Scientist: The target is a bacterial SseB protein N-terminal domain-containing protein: MDFDQLVAEAQFGQSKTGEHALWKAALTLDRWYFLGAGQDDDVEPMFAQHDGKTHLLAFTDEDRAQAMAEQLEQRSGSRPAILHMDVPDAIDYLRVLDEDGQVAGVHFNNGAHAFGESLVNIIEMSKRYRG

The starting nanobody is: QVQLVETGGGLVQAGGSLRLSCAASGRSIRTFTLAWFRQAPGTEREFVALISKDGSASYADSVKGRFVISRDNDKNMAYLQMNSLKSEDTAIYYCGAGVAFGGTQSRRADKYHYWGQGTQVTVSS

This is the structural model for those sequences.
Amino acid sequence: MDFDQLVAEAQFGQSKTGEHALWKAALTLDRWYFLGAGQDDDVEPMFAQHDGKTHLLAFTDEDRAQAMAEQLEQRSGSRPAILHMDVPDAIDYLRVLDEDGQVAGVHFNNGAHAFGESLVNIIEMSKRYRG
Amino acid sequence: QVQLVETGGGLVQAGGSLRLSCAASGRSIRTFTLAWFRQAPGTEREFVALISKDGSASYADSVKGRFVISRDNDKNMAYLQMNSLKSEDTAIYYCGAGVAFGGTQSRRADKYHYWGQGTQVTVSS
């Protein structure tokens, strides 16, 4: 599954069909990947700011997470851990974040082909594609 | 929303046994790590035991060998079998549920997202 191409098609088409295909692909993955901040038993996934709002930083595959971890290591001298969740587990985590009210959405794949959505909308889409 | 309700607390003599139950409703517990914490007056919640979604268990040193945590995903239940009870075990016992990232298991209370209201265990001399 080429997520860069799916993002490009969603952007250029400016259509619900392209966005549907992108999110169906993301939500039918086996796992999502994240970067871990902290140490030992106090590890949390990393978040990013987008439009003044906090988003969970996520990746559609491990290679993208590793590339971001390497960039952060070069800047700070410390490499964040790579975390993962099966997608059903991740959706349960998004429900927790939504109930807490401090996180607005998820930001996938950072960079030129990043894509994101609100927690509520991702949770709703998950009911369609995973049941 | 996940709701957790603990039962099975009570008064028991030192050396005795007690089995706590944690009934979950709202959603399945299959994706959660489940834990028991306890709190005596004037203290913070203290980790007792956890059981991951795959059944791996971990225990505080103070209860290791005496307490056994288990889960029954089909019944949406967690359990804490407490044997060889001591007066130091007197506390309110809380069941917690949290989502864990691959391979991480936390003994920190702030990593658990849902909690029951607790059940009192009192161990008399």

Where do they meet?

Colleague: With each chain numbered sequentially, without an antibody scheme, binder CDR3 residues V99 and F101 cover a hydrophobic patch of target F34, P45, L83, M85 and Y93. Acidic target residues surround it: D92 pairs with binder R27, D86 and D89 with binder K53, and D42 and E44 with binder K111. All structures and outcomes here are computed predictions, plausible but unmeasured.

Scientist: Does the H113Y+Y114L candidate hold on to the target more tightly?

Colleague: Seemingly not; its predicted grip loosens greatly. Both original CDR3 residues rest against target V96, and Y114 hydrogen-bonds to target E99. Leucine cannot make that bond, but the candidate's placement is uncertain and either change could be responsible.

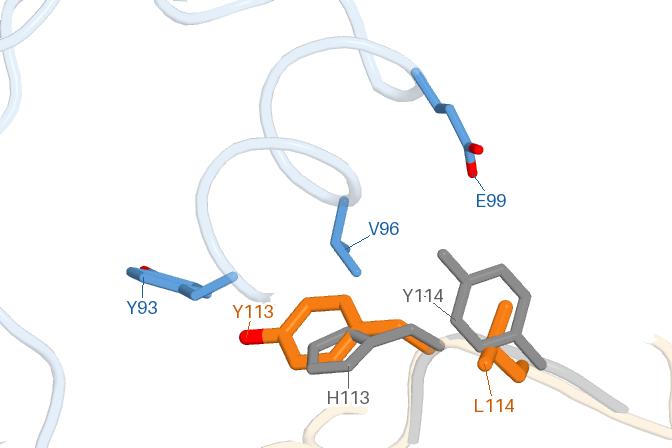
H113Y+Y114L near target Y93, V96 and E99, with old side chains gray, new ones orange and target residues blue. The close-ups each come from a single predicted structure, whose polar contacts are dashed; some don't hold up in repeat predictions, and the text doesn't count them.

Scientist: What's G102T likely to do to binding?

Colleague: Likely enhance it greatly. This CDR3 position keeps its backbone hydrogen bond with target strand residue H84, while threonine adds packing and another bond to that backbone. Its branched side chain may also steady the loop. This becomes the parent sequence, on which further changes build.

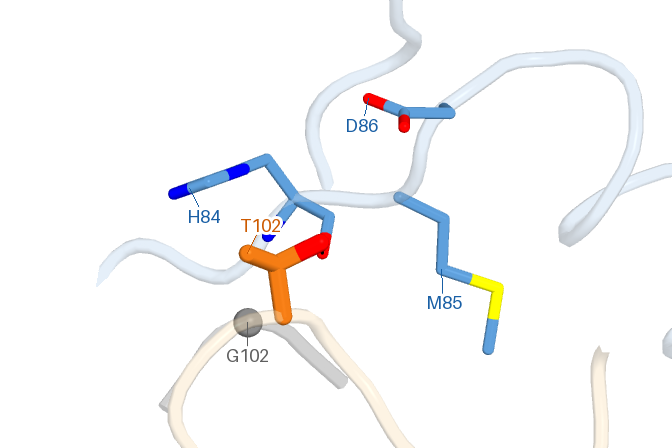
G102T beside target H84, M85 and D86.

Scientist: Would T102G+S106G bind less well than the parent sequence?

Colleague: Yes, far less well in the model, with no dependable placement. Glycine removes the threonine that just helped at target H84. Binder S106 only grazes target D41, and its share of the loss is unclear.

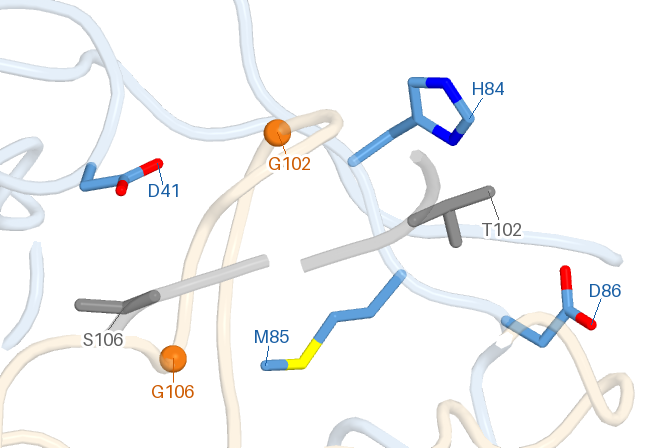
T102G+S106G overlaid on the parent's pose, near target D41 and H84.

Scientist: Does F101Y+S106D hold on more tightly?

Colleague: Seemingly not; its modelled grip is far looser and its position unresolved. Tyrosine would push a hydroxyl into the hydrophobic patch that binder F101 occupies, while aspartate would bring negative charge near target D41. Either could be costly.

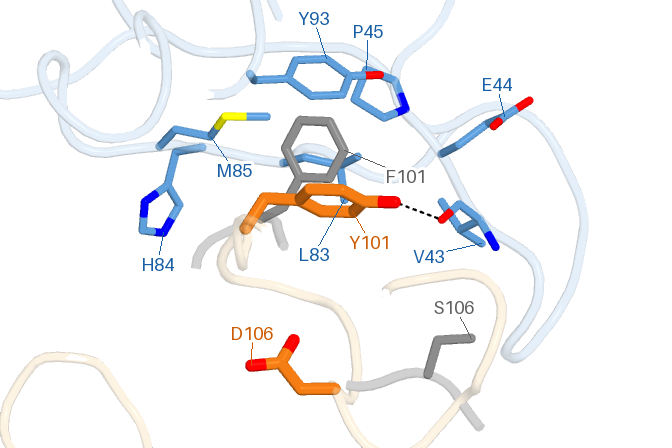
F101Y+S106D with target E44, P45, L83, M85 and Y93.

Scientist: What's V99I+F101I likely to do?

Colleague: Likely diminish binding sharply. Binder V99 fits against target M85, D89, D92 and Y93, beside the F101 ring. No reliable arrangement emerges, but isoleucine might crowd the first site and underfill the second.

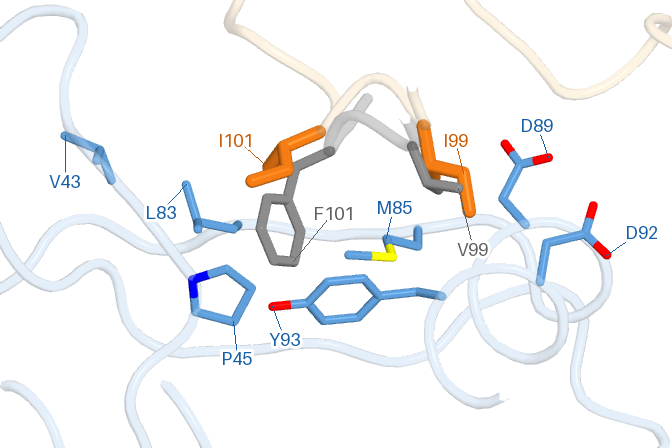
V99I+F101I among target P45, L83, M85, D92 and Y93.

Scientist: Would K53H+A100W bind less well?

Colleague: Yes, much less well, by prediction. In CDR2, the shorter, mostly neutral histidine loses lysine's salt bridges to target D86 and D89. In CDR3, alanine only brushes target M85, and tryptophan merely skims M85 and V43, apparently offering little compensation.

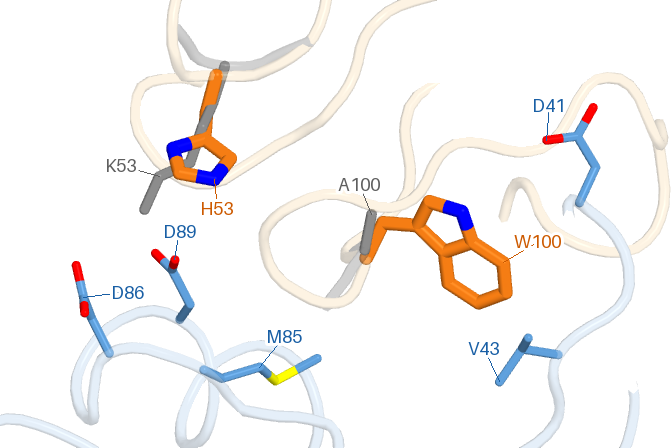
K53H+A100W near target V43, M85, D86 and D89.

Scientist: Does F101M+R107F grip more tightly?

Colleague: Seemingly not; predicted binding falls steeply, with no clear docking position. Flexible methionine may fill the hydrophobic patch less well than a flat ring. Binder R107 hardly reaches target D41, though its charge may suit that acidic loop.

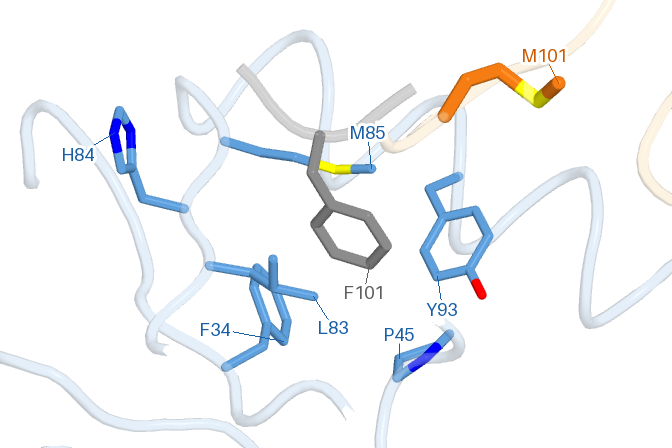
F101M overlaid on the parent's pose, among target F34, P45, L83, M85 and Y93.

Scientist: What's R27L+T31I, in CDR1, likely to do?

Colleague: Likely diminish binding. Both new side chains touch target D92, but R27's salt bridge and T31's hydrogen bond to it disappear. The binder shifts, gaining a bridge from its R30 to target D89 and losing the one from its K53 to target D86. These acidic residues seem to prefer polar partners.

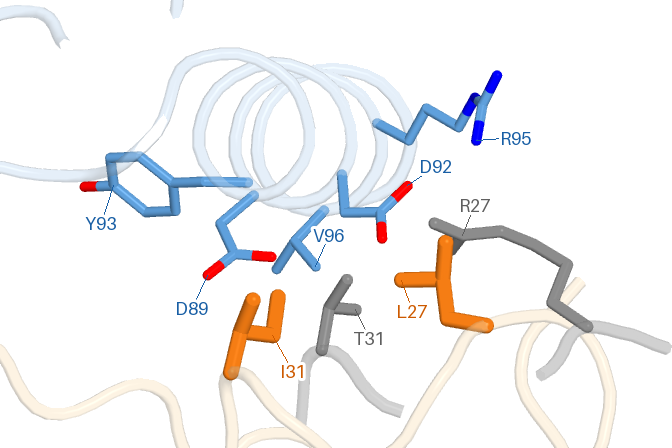
R27L+T31I beside target D89, D92 and R95.

Scientist: Would T31S+K111R bind less well?

Colleague: No, it is expected to bind about as well. Serine adds a hydrogen bond to target D89. Arginine keeps the bridge to target E44 and moves a hydrogen bond from the backbone of target V43 to that of D42. Binder K53 loses its bridge to target D86, so gains and losses may cancel. Neither change is kept.

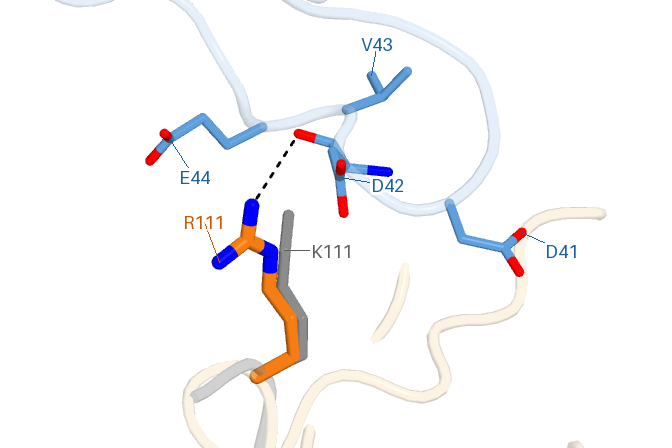
K111R beside target D42, V43 and E44.

Scientist: Does T31S+T104I hold on more tightly?

Colleague: Seemingly yes, the model says. Serine hydrogen-bonds to both target D89 and D92, where threonine bonds only to D92. In CDR3, isoleucine settles against hydrophobic target L83, which threonine scarcely reaches, and binder K111 gains a bridge to target D42. Both changes enter the parent sequence.

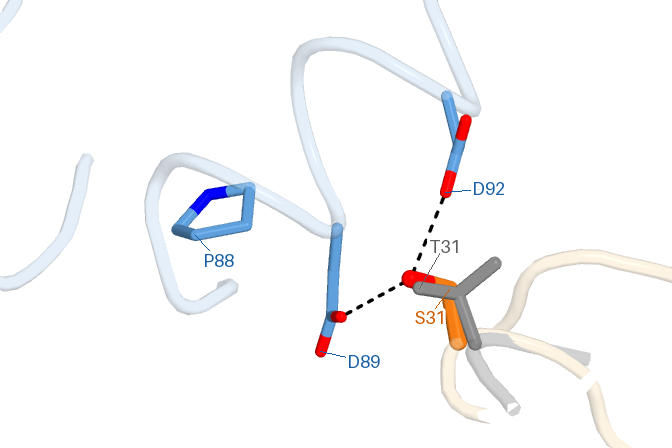
T31S beside target P88, D89 and D92.

Scientist: What's R27N+F101I likely to do?

Colleague: Likely diminish binding greatly. Asparagine reduces the salt bridge with target D92 to a hydrogen bond. Isoleucine still meets target P45 and M85 but misses F34, L83 and Y93. Binder T102 also loses its backbone pairing with target H84, suggesting the ring helps position its neighbour.

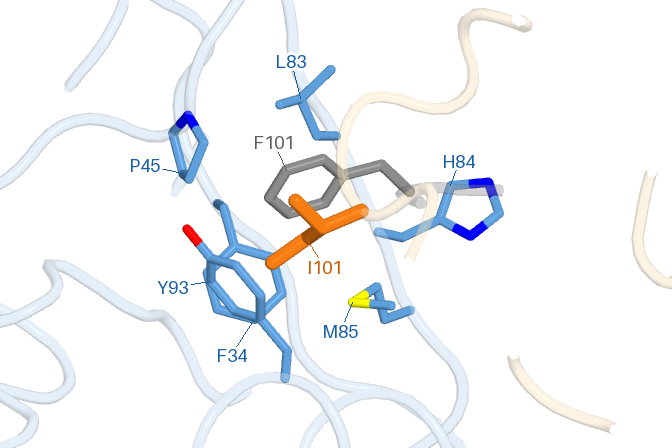
F101I among target F34, P45, L83, M85 and Y93.

Scientist: Would R107L+H113K bind less well?

Colleague: Yes, far less well as modelled, and its placement is doubtful. In the parent sequence, R107's backbone bonds to target D41 and H113 leans on target V96. Leucine removes a charge near the acidic loop, and lysine may cover valine less well than a ring does.

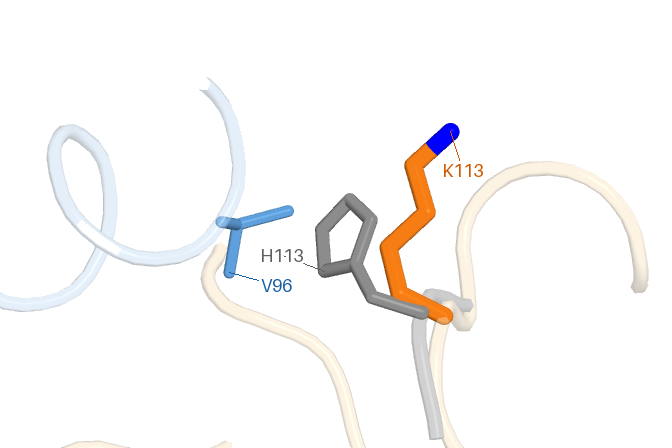
H113K beside target V96.

Scientist: Does S31P+F101R hold on more tightly?

Colleague: Seemingly not; its computed grip loosens drastically, leaving no trustworthy arrangement. Proline lacks serine's hydrogen-bond donors for target D89 and D92, and arginine would put a charge in the hydrophobic patch. Both are plausible causes.

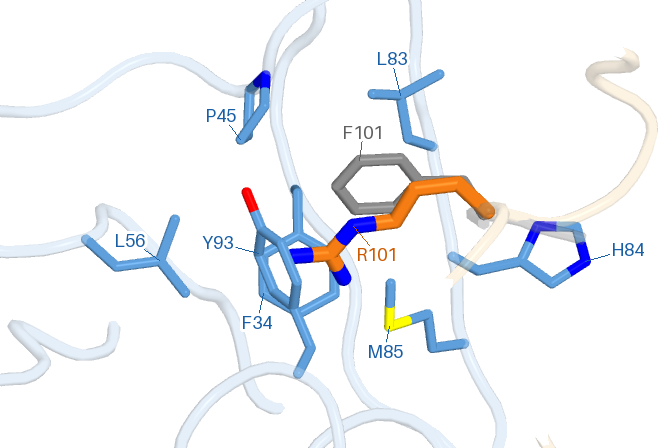
F101R overlaid on the parent's pose, among target F34, P45, L56, L83, M85 and Y93.

Scientist: What's S58D likely to do?

Colleague: Likely nothing. Neither residue at this CDR2 position makes lasting contact with the target, which probably explains the tolerance. The parent sequence keeps serine.

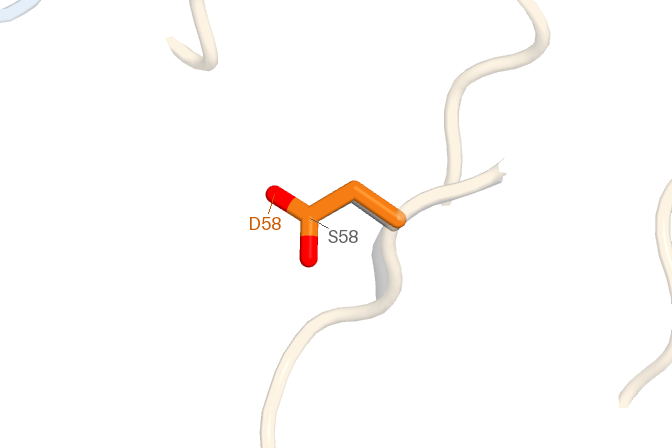
S58D, with no target residue close enough to draw.

Scientist: Would S31T bind less well?

Colleague: Yes, weaker binding is predicted. The hydrogen bond to target D89 goes, along with packing against D92, and binder K111 lets go of target D42. This lone reversal shows that serine contributes, perhaps because its hydroxyl orients more freely without threonine's methyl group. Serine stays.

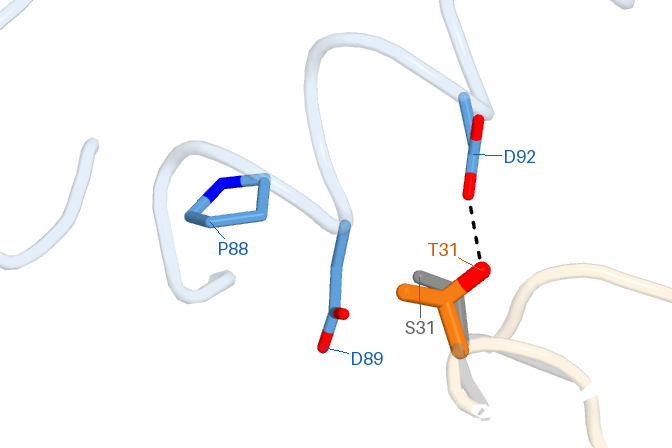
S31T beside target P88, D89 and D92.

Scientist: Does R107M+Y114H grip more tightly?

Colleague: Seemingly not; the predicted hold is far weaker and its geometry uncertain. Histidine may be too short to reproduce tyrosine's contacts with target V96 and E99, while methionine removes the charge near target D41. Their effects cannot be separated.

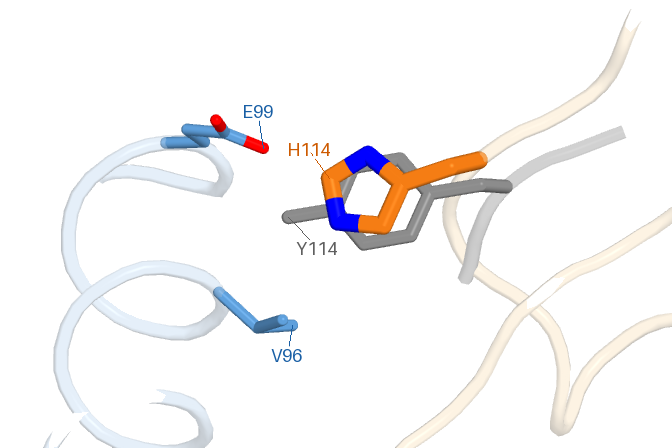
Y114H beside target V96 and E99.

Scientist: What's G98R+S106T, in CDR3, likely to do?

Colleague: Likely enhance binding, though the contacts don't really explain why. Position 98 has no persistent target contact before or after, and threonine keeps serine's packing and hydrogen bond with target D41. Binder K111 trades a bond to target V43 for packing against E44. Both changes are carried forward.

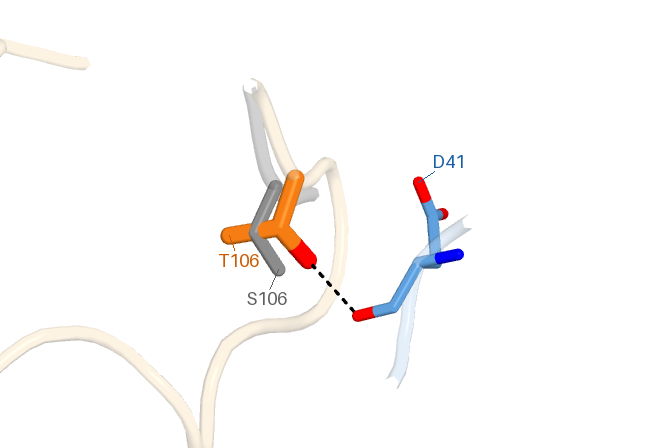
S106T beside target D41.

Scientist: Would F32L+T106G bind less well?

Colleague: Yes, far less well, according to the model. Glycine gives up threonine's hold on target D41 and may slacken the loop. In CDR1, leucine loses phenylalanine's faint contact with target D92, and neighbouring S31 loses its bond to target D89. Either change could matter.

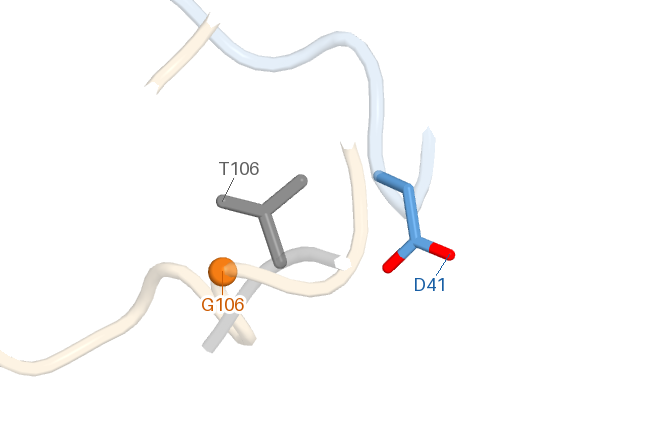
T106G beside target D41.

Scientist: Which candidate comes out best overall?

Colleague: The one carrying T31S+G98R+G102T+T104I+S106T, with a confidently modelled interface and far better predicted binding than the start: QVQLVETGGGLVQAGGSLRLSCAASGRSIRSFTLAWFRQAPGTEREFVALISKDGSASYADSVKGRFVISRDNDKNMAYLQMNSLKSEDTAIYYCGARVAFTGIQTRRADKYHYWGQGTQVTVSS

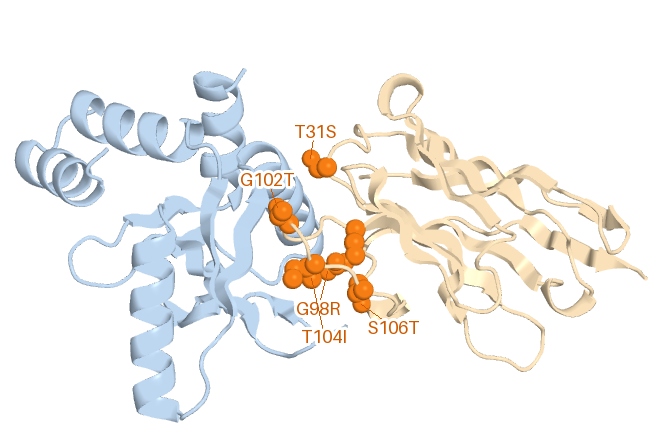
The final complex, with the target pale blue, the binder pale orange and changed side chains as orange spheres.

Scientist: So what does this target want from a binder?

Colleague: The predictions favor a hydrophobic centre, with binder F101 flanked by V99 and I104, and threonine at 102 bonding to the backbone of target H84. Around that, they favor partners for the target's acids: serine at binder position 31, a small hydroxyl side chain at 106, and positive charges at 27, 53, 108 and 111, possibly also 107. The rings of binder H113 and Y114 cover target V96, with Y114 also reaching target E99.

The evidence is clearest for binder T102 and S31, each isolated by a single change. Paired changes argue more tentatively against replacing F101 or Y114, putting glycine at 106, or stripping charges and hydrogen-bond donors from positions facing the acidic rim.